Designing an antibody Fv against ribosomal protein eS24

The starting design is an antibody Fv modelled against the small ribosomal subunit protein eS24 from Euryarchaeota. Nothing here is measured: all structures and binding effects are computational predictions.

Target sequence: MEIEILNKKKNKLLSREEIKFKVKQNGPTPKKDEMAKKLASQFNIDNDQLVVISSLRSRKGLSETIGYAKLYDDLNVLTRIEGSKKAEATDNKTKEG

Starting design: VH: EVQLEQSGAELMKPGASVKISCKATGYDFLTNDIEWIKQRPGHSLEWIGEIDPLSGKTYYNEKVKGKVTFTADASSNTAYMQLSSLTSEDSAVYYCARDQIFTYYWGQGTTLTVSS VL: DIELTQSPATLSVTPGDSVSLSCRASQSVHNLLHWYQQKSHESPRLLIKYASKSMSGIPSRFSGSGSGTDFTLSINSVETEDFGVYFCQQFLSEPLTFGGGTKLDIK

Predicted complex (target, then binder):
């Protein structure tokens, strides 16, 4: 699984970086947990809980997925912003396998 | 381990140009901006500007008015700062720093001495 | 440019004393302020981010407080390894700016 960073935007007021990325892989559509761990490794972030995958969109007929992520430096900030509203949106576990 | 290794000390004459390098290891060079900071002896730190190695976009402190040029070479994981038309005011330690979500990881510094 | 004024410029203390270092911004920077320690011939070391968030591995005797324009770095029971220069830095707006520093000296 190869991750290519397409765009980065620093957001100082929210203590985060917002990234757009592309994944090429031979096999199943990647899962959000797998992507969060891989991005944490690539950015050298020790705690992968600081990586929130906003969306993963696979392009039909291609081994290619477009993703959006938020990289935080503080779990308290992450919890406050992603809170019950964001957690509920992702709690349905849209496993984009 | 994340490391920023800067080029060695430089002794230069007024009017010359110098290029300081900053080699990154231990992370994906394209993921973070590289910041450049100046510190004259006995003075505070002064932000010179930044480069995004992914896009090549640069931002310069207005005070450096064409004095400084940043570049980045992805094939060597190295950022560069070129200073031109050197004067004694350019004598300082120059740092590069990796900016990960507003947390700086600093290189060891490069001492530049400009004397006639 | 946002100016950061640090006081005092020099602070001479005996190990075991407790001290407070001041940083005042020319306009509100909210909590977008970092504190650094710099020892002789070394790169700056980030101590406190976002005014009050201690970096991992920083001794608990260091703490940061304040918001807006007035910020304080507190060191409870100074130790000999704490001597050096302390800088504040704002990152609300470019150009990013640093305070003039407070030198913490042994008495």
């Amino acid at each position: 699984m190869e991750i290519e960073i397409l765009n980065k935007k620093k957001n100082k007021l929210l203590s985060r970086e917002e990234i757009k990325f592309k994944v090429k892989q031979n096999g199943p559509t990647p899962k959000k947990d797998e992507m969060a761990k891989k991005l944490a490794s690539q950015f050298n972030i020790d705690n992968d809980q600081l990586v929130v995958i906003s969306s993963l969109r696979s392009r039909k007929g291609l081994s290619e997925t477009i993703g959006y992520a938020k990289l935080y430096d503080d779990l308290n900030v992450l919890t406050r912003i992603e809170g019950s509203k964001k957690a509920e949106a992702t709690d349905n576990k849209t496993k984009e396998g | 381990e994340v490391q920023l290794e800067q080029s060695g000390a430089e002794l230069m004459k007024p009017g010359a140009s110098v290029k300081i390098s900053c080699k990154a290891t231990g992370y994906d060079f394209l993921t973070n901006d590289i910041e450049w900071i100046k510190q004259r002896p006995g003075h505070s730190l002064e932000w010179i500007g930044e480069i995004d190695p992914l896009s090549g976009k640069t931002y310069y402190n207005e005070k450096v008015k064409g004095k400084v040029t940043f570049t980045a070479d992805a094939s060597s994981n190295t950022a560069y700062m070129q200073l031109s038309s050197l004067t004694s005011e350019d004598s300082a330690v120059y740092y590069c720093a990796r900016d990960q979500i507003f947390t700086y990881y600093w290189g060891q510094g490069t001492t530049l001495t400009v004397s006639s | 440019d946002i100016e950061l004024t640090q006081s005092p410029a020099t602070l001479s203390v005996t190990p075991g004393d407790s001290v407070s270092l001041s940083c005042r911004a020319s306009q509100s920077v909210h909590n977008l302020l970092h504190w650094y320690q710099q020892k002789s011939h070394e790169s700056p070391r980030l101590l406190i981010k976002y005014a009050s968030k201690s970096m991992s591995g920083i001794p608990s005797r260091f703490s940061g407080s304040g918001s807006g324009t007035d910020f304080t770095l507190s060191i409870n029971s100074v130790e000999t390894e704490d001597f050096g220069v302390y800088f504040c830095q704002q990152f609300l707006s470019e150009p990013l700016t640093f305070g003039g520093g407070t030198k913490l000296d042994i008495k």

Binder residues are marked HC (heavy chain) or LC (light chain), and unmarked residues belong to the target. Numbering is sequential along each chain.

The Fv sits across a lysine-rich strand and loop, with HC Asp33, Glu50 and Asp99 forming salt bridges to Lys10, and HC Asp52 to Lys8. CDR-H1 reaches the helix end at Gln42 and Phe43, while CDR-H3 lies between Lys10 and the stretch from Leu71 to Asp73. The light chain surrounds Lys12 and pairs with Asp73 and Asp74. Each step alters the baseline, the best design up to that point.

1. HC Glu50 in CDR-H2 forms a salt bridge with Lys10. What happens with HC Glu50→Asp, which keeps the charge on a shorter side chain? Result: a large predicted loss, and the variant has no reliable placement on the target. The carboxylate probably needs the full length of glutamate to reach the lysine.

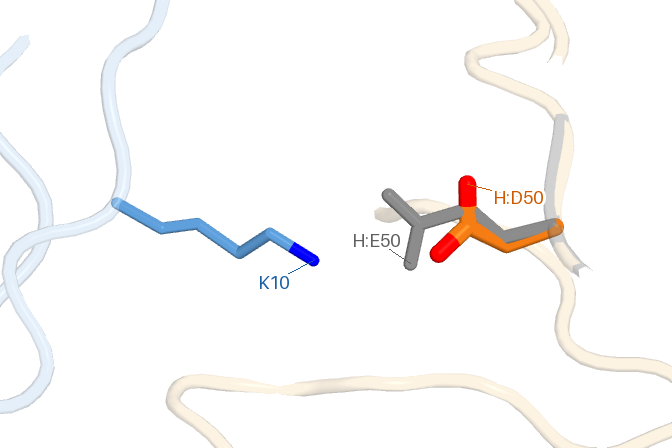
HC Glu50→Asp near Lys10, overlaid on the earlier pose, with the old side chain gray, the new one orange and target residues blue. Only one of the repeated predictions is pictured each time, with dashes for its possible hydrogen bonds; the discussion ignores those that don't recur across predictions.

2. HC Glu50 is retained, and the next change is LC His30→Gly in CDR-L1. The histidine only grazes Leu13, so what does removing its ring do? Result: predicted binding is essentially unchanged, and the baseline stays. Glycine makes no lasting contact with the target, which suggests that the histidine contributes little.

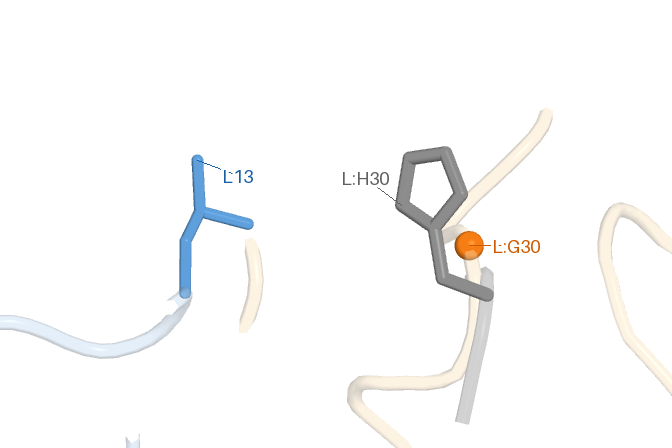
LC His30→Gly beside Leu13.

3. Also in CDR-L1, LC Leu32 rests against Lys12 and Leu13. How does the larger side chain of LC Leu32→Trp fare? Result: the change is computed to be strongly unfavorable, leaving no dependable pose. The indole may be too bulky for the space beside this target loop.

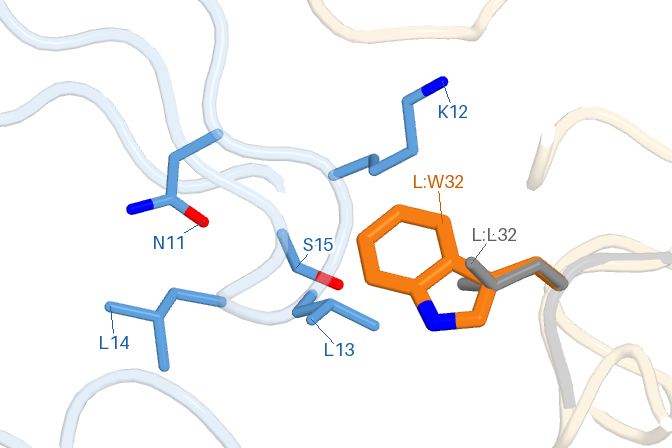
LC Leu32→Trp overlaid on the earlier pose, with the target from Asn11 to Ser15.

4. HC Asp28 hydrogen-bonds to Gln42, HC Asn32 lightly brushes Lys8, Glu17 and Phe43, and HC Phe102 in CDR-H3 lies against Lys10, Asn11 and Lys12. What comes of HC Asp28→Ser + HC Asn32→Tyr + HC Phe102→Tyr? Result: no clear predicted gain or loss, so the set is not adopted. HC Tyr32 leans on Phe43 and bonds to its backbone, and HC Tyr102 still meets Lys10 and Lys12. However, HC Ser28 touches Gln42 without a hydrogen bond, and the backbone bonds from CDR-H1 to Lys8 disappear. These effects may cancel.

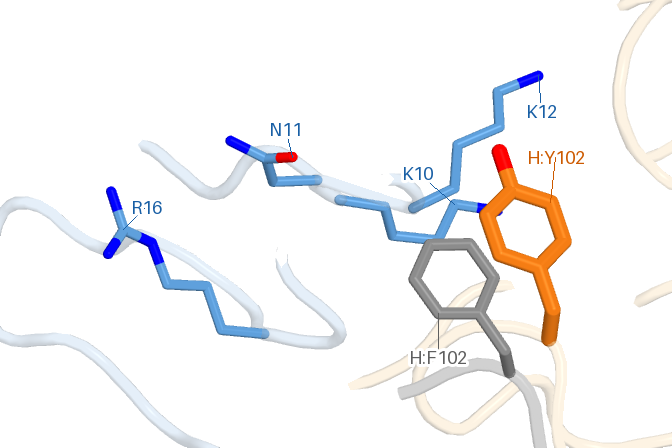
HC Phe102→Tyr with Lys10, Asn11, Lys12 and Arg16.

5. LC Tyr50 in CDR-L2 hydrogen-bonds to the Lys12 backbone and to Ser15, which it also rests on. How does an acid compare, in LC Tyr50→Asp? Result: the predicted loss is large, and the complex has no settled arrangement. Aspartate probably cannot reproduce the ring's reach and packing, and its charge may be unwelcome near Asp73.

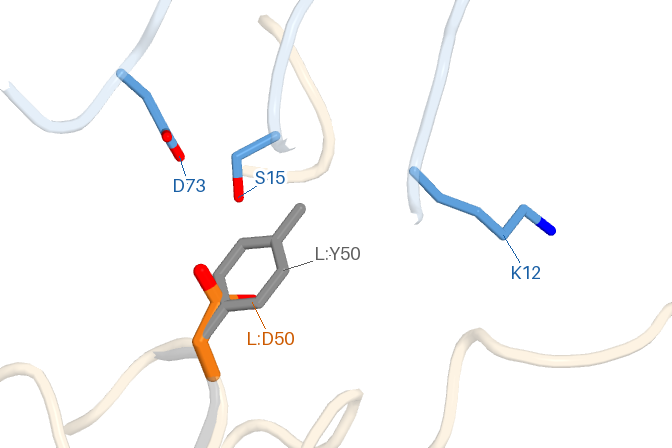
LC Tyr50→Asp overlaid on the earlier pose, with Lys12, Ser15 and Asp73.

6. HC Ile101 in CDR-H3 nestles against Arg16, Leu71, Tyr72 and Asp73, while HC Asp28 bonds to Gln42 and HC Asn32 makes only glancing contact. What is the effect of HC Asp28→Tyr + HC Asn32→Met + HC Ile101→Val? Result: the combination is computed to be unfavorable and is dropped. Its pose is too uncertain to interpret. Valine might underfill the isoleucine's site, but either CDR-H1 change could also be responsible.

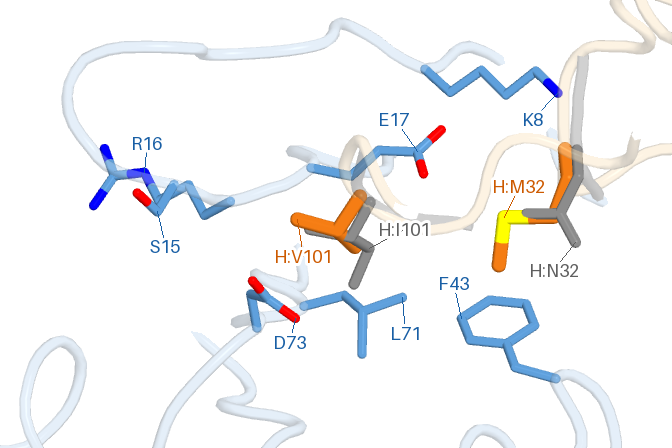
HC Ile101→Val + HC Asn32→Met, with target residues including Arg16, Phe43, Leu71 and Asp73.

7. HC Asp99 in CDR-H3 pairs with Lys10. In CDR-L3, LC Phe91 and LC Leu92 bond to Lys12 through their backbones, and the phenylalanine also presses against it. Where does HC Asp99→Trp + LC Phe91→Leu + LC Leu92→Thr lead? Result: to a predicted loss, leaving the baseline in place. HC Trp99 lies against Lys10 and hydrogen-bonds to Glu17, but its salt bridge is gone, and both new light-chain residues merely skim Lys12. A looser hold on these lysines plausibly outweighs the new contacts.

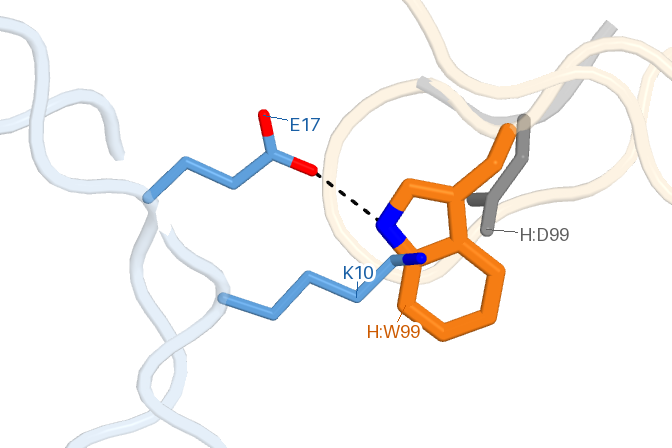
HC Asp99→Trp with Lys10 and Glu17.

8. HC Thr31 in CDR-H1 touches Phe43 and bonds to Lys8 through its backbone. What does an aromatic ring do here, with HC Thr31→Tyr? Result: a predicted gain, and this variant becomes the baseline. The tyrosine lies against Ile5, Gln42 and Phe43 and hydrogen-bonds to Gln42. Nearby, HC Tyr27, Asp28 and Asn32 engage Asn44, although HC Asp28 lets go of Gln42 and position 31 loses its bond to Lys8. The ring probably suits the nonpolar patch while its hydroxyl serves the polar rim.

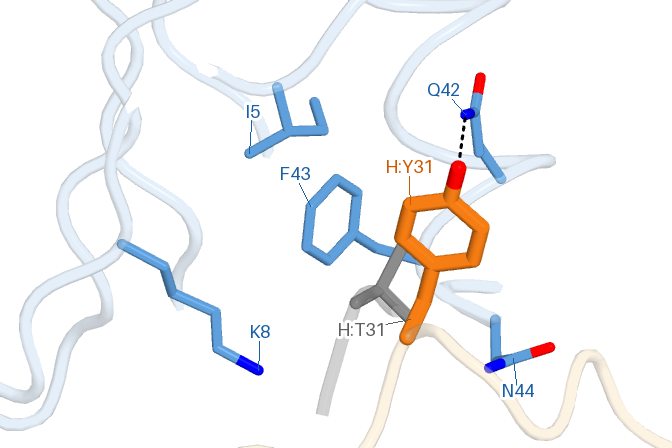
HC Thr31→Tyr with Ile5, Lys8, Gln42, Phe43 and Asn44.

9. In this baseline, HC Tyr31 covers Ile5, Gln42 and Phe43, HC Phe102 touches Lys10 through Lys12 as well as Ser15 and Arg16, and LC Leu92 rests on Leu13. What follows from HC Tyr31→Phe + HC Phe102→Trp + LC Leu92→Ser? Result: the set is computed to be strongly unfavorable and yields no trustworthy pose. The missing hydroxyl, crowding by tryptophan and the loss of leucine packing are all possible causes that this step cannot separate.

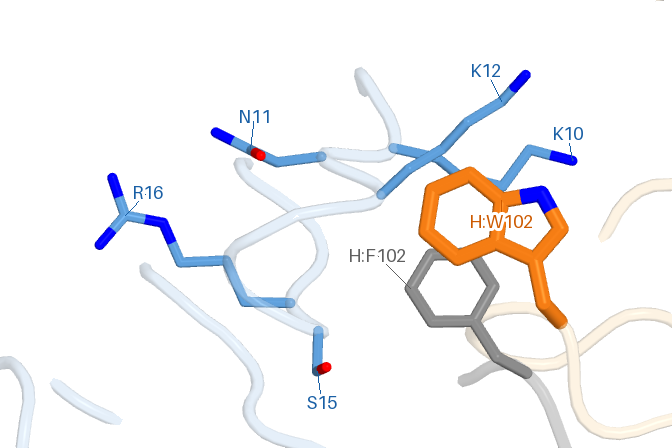
HC Phe102→Trp with Lys10, Asn11, Lys12, Ser15 and Arg16.

10. LC Phe91 makes only faint contact with Lys12 in the current baseline. What does LC Phe91→Asp do, placing a negative charge near that lysine? Result: a large predicted loss, with no well-defined placement. The faint contact does not explain so large an effect. Position 91 commonly lies near the junction of the antibody chains, where a partly buried charge could be costly.

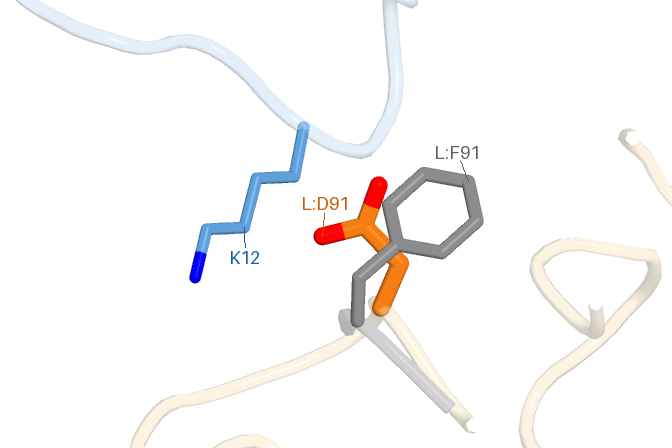
LC Phe91→Asp overlaid on the earlier pose, beside Lys12.

11. HC Phe102 spreads over Lys10, Asn11, Lys12, Ser15 and Arg16. How does a nonpolar side chain without a ring perform, in HC Phe102→Leu? Result: it is computed to be highly unfavorable. Leucine keeps Lys10 and Lys12 but gives up Asn11, Ser15 and Arg16. A broad, flat ring seems to fit this loop better than a branched chain.

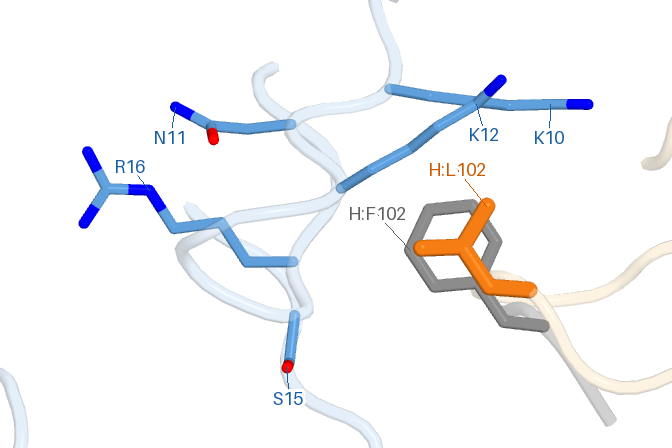
HC Phe102→Leu with Lys10, Asn11, Lys12, Ser15 and Arg16.

12. HC Tyr31 sits on Ile5 and Phe43 and bonds to Gln42. What happens when the ring grows, with HC Tyr31→Trp? Result: the predicted loss is large, so tyrosine stays. Tryptophan reaches further, to Ile3 and Leu39, and restores the backbone bond to Lys8. Yet the hydrogen bond to Gln42 goes, as do the contacts of HC Tyr27, Asp28 and Asn32 with Asn44. The larger ring may shift the loop, costing more than its extra packing returns.

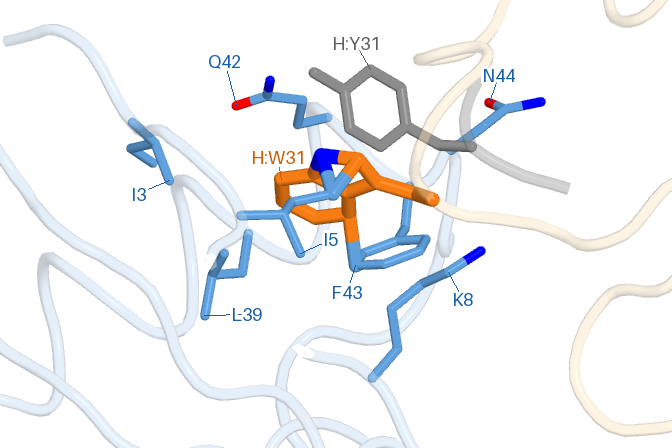
HC Tyr31→Trp with Ile3, Ile5, Lys8, Leu39, Gln42, Phe43 and Asn44.

13. HC Asp28 now bonds to Asn44 through its backbone. What does removing its charge with HC Asp28→Asn do? Result: the prediction is about level, and the change is not kept. The asparagine just brushes Gln42, and several contacts with Asn44 fade while HC Leu30 gains a backbone bond to Lys8. The charge appears to matter little in this setting.

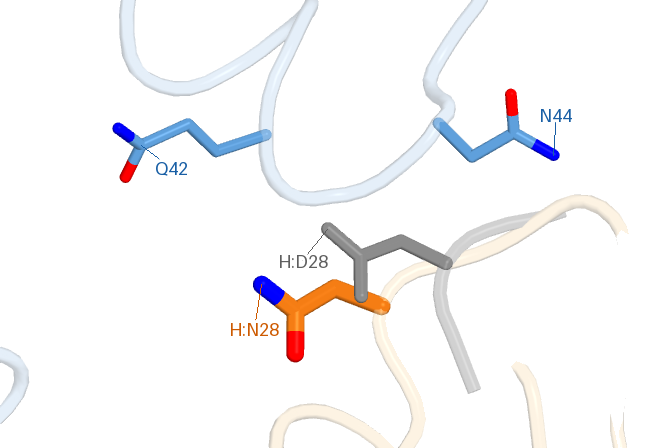
HC Asp28→Asn with Gln42 and Asn44.

14. HC Asp28 bonds to Asn44, HC Tyr31 covers the patch around Phe43, and LC Lys53 in CDR-L2 forms a salt bridge with Asp74. How does HC Asp28→Asn + HC Tyr31→Thr + LC Lys53→Arg compare? Result: the combination is computed to be favorable and becomes the baseline. LC Arg53 bridges both Asp73 and Asp74 and hydrogen-bonds to Ser15, as a broad guanidinium group can. HC Asn28 bonds to Gln42 through backbone and side chain, and HC Thr31 regains its bond to Lys8. Arginine is a plausible contributor, but it is never tested alone, and asparagine may work differently beside threonine than beside tyrosine.

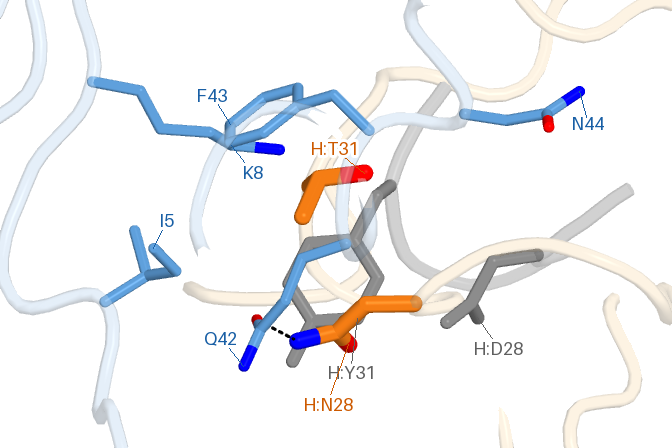
HC Tyr31→Thr + HC Asp28→Asn with Ile5, Lys8, Gln42, Phe43 and Asn44.

15. HC Thr31 again meets Lys8 and Phe43, HC Gln100 in CDR-H3 skims Glu17, Phe43 and Ile45, and LC Leu92 bonds to Lys12 through its backbone. What results from HC Thr31→Met + HC Gln100→Asn + LC Leu92→Tyr? Result: a large predicted loss. HC Met31 touches Ile5 and Phe43 but lacks the bond to Lys8, while HC Asn100 and LC Tyr92 make only slight contact. HC Asn28 also loses its bonds to Gln42. The missing hydrogen bonds may explain the decline, though no single change can be blamed.

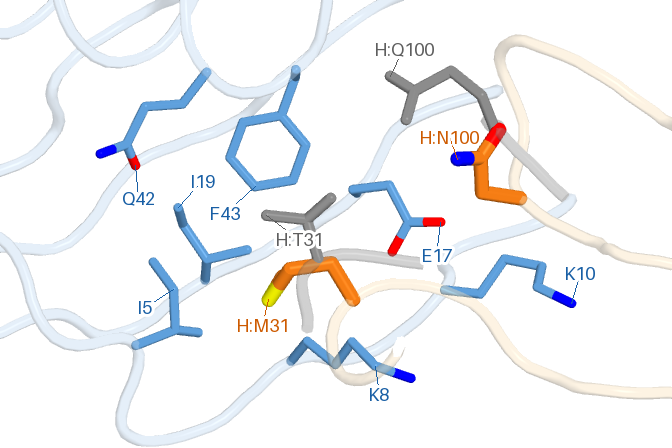
HC Thr31→Met + HC Gln100→Asn, with target residues including Ile5, Lys8, Glu17 and Phe43.

16. HC Leu30 in CDR-H1 makes a backbone bond to Lys8. LC Leu32 and LC Phe91 both lean on Lys12, the latter adding a backbone bond. What about HC Leu30→Ile + LC Leu32→Ala + LC Phe91→Pro? Result: predicted binding hardly moves, and the baseline stands. LC Ala32 loses steady contact, but HC Ile30 and LC Pro91 preserve the backbone bonds to their lysines. Those bonds may matter more than the side-chain packing, at least in this combination.

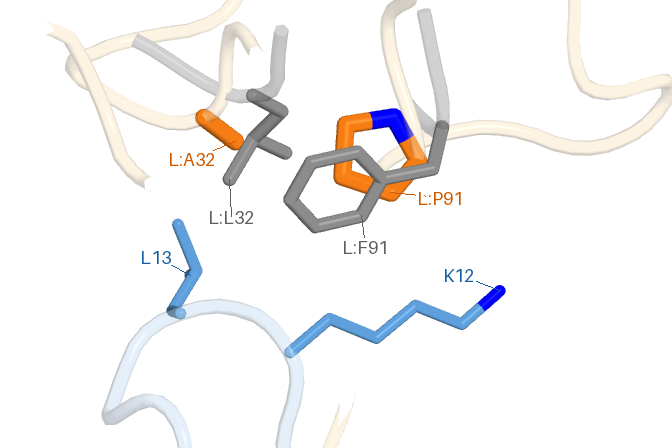
LC Phe91→Pro + LC Leu32→Ala with Lys12 and Leu13.

17. HC Thr31 contacts Lys8 and Phe43, HC Gln100 touches the target only lightly, and HC Phe102 lies along Lys10, Asn11 and Lys12. How does the more polar set HC Thr31→Arg + HC Gln100→Arg + HC Phe102→Gln fare? Result: it is computed to be strongly unfavorable. HC Arg31 gains a salt bridge to Glu17 and a bond to the Phe43 backbone, but HC Arg100 scarcely engages, HC Gln102 keeps only Lys12, and HC Asn28 loses its bonds to Gln42. Removing the ring is a likely factor, given step 11, and added positive charge may suit this lysine-rich surface poorly.

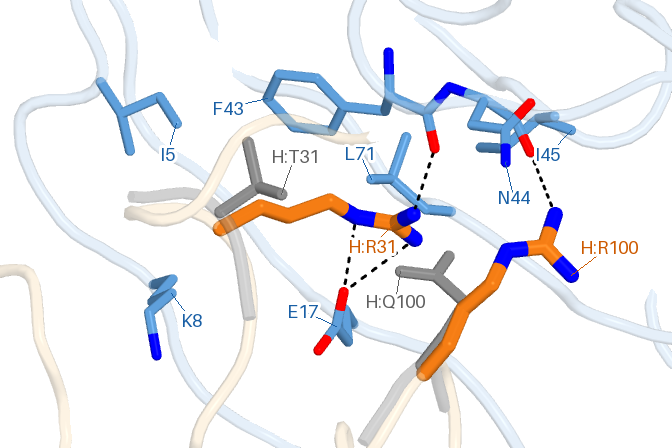
HC Thr31→Arg + HC Gln100→Arg, with target residues including Lys8, Glu17, Phe43 and Ile45.

18. Unlike in step 10, LC Phe91 now presses on Lys12 and bonds to it through the backbone. What does LC Phe91→Asp do in this setting? Result: again a large predicted loss, with no reliable pose. Since the set containing proline is tolerated, the acid's charge or its effect on loop shape is a likelier cause than the missing ring alone.

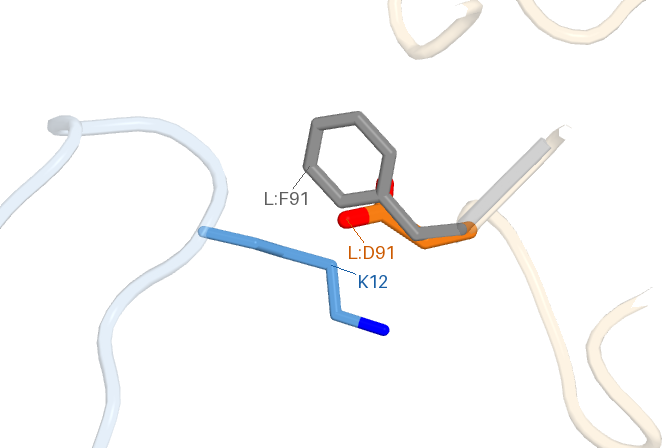
LC Phe91→Asp overlaid on the earlier pose, with Lys12.

The best design is the one from step 14. It differs from the start by HC Asp28→Asn + LC Lys53→Arg, since HC position 31 has returned to threonine. Its predicted gain over the start is large, and confidence in its modelled interface is moderate.

Final design: VH: EVQLEQSGAELMKPGASVKISCKATGYNFLTNDIEWIKQRPGHSLEWIGEIDPLSGKTYYNEKVKGKVTFTADASSNTAYMQLSSLTSEDSAVYYCARDQIFTYYWGQGTTLTVSS VL: DIELTQSPATLSVTPGDSVSLSCRASQSVHNLLHWYQQKSHESPRLLIKYASRSMSGIPSRFSGSGSGTDFTLSINSVETEDFGVYFCQQFLSEPLTFGGGTKLDIK

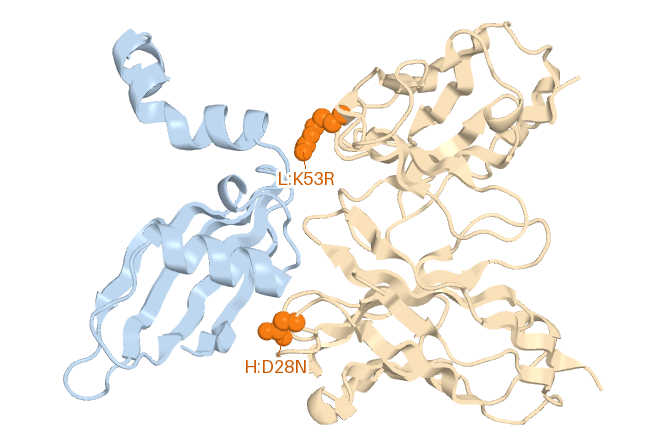
The whole final complex, with the target pale blue, the binder pale orange and side chains that differ from the start as orange spheres.

The predictions favor a binder that holds the target's lysines closely. Lys8 and Lys10 are met by acids at HC positions 33, 50, 52 and 99, with glutamate's length preferred at 50. Lys12 is held by backbone hydrogen bonds from CDR-L3 and by LC Tyr50. An aromatic ring at HC position 102, phenylalanine or possibly tyrosine, covers the same loop, while HC Ile101 fills the site beside Leu71.

At the edges, the favored design pairs LC Arg53 with Asp73 and Asp74, and HC Asn28 with Gln42, though their benefit is seen only together. HC position 31 does well with threonine or, in the earlier setting, tyrosine, each combining contact with Phe43 and a hydrogen bond. The predictions argue against aspartate at LC positions 50 and 91, tryptophan at LC position 32 and HC position 31, and leucine at HC position 102. Extra packing tends not to pay when it displaces the hydrogen bonds and salt bridges already in place.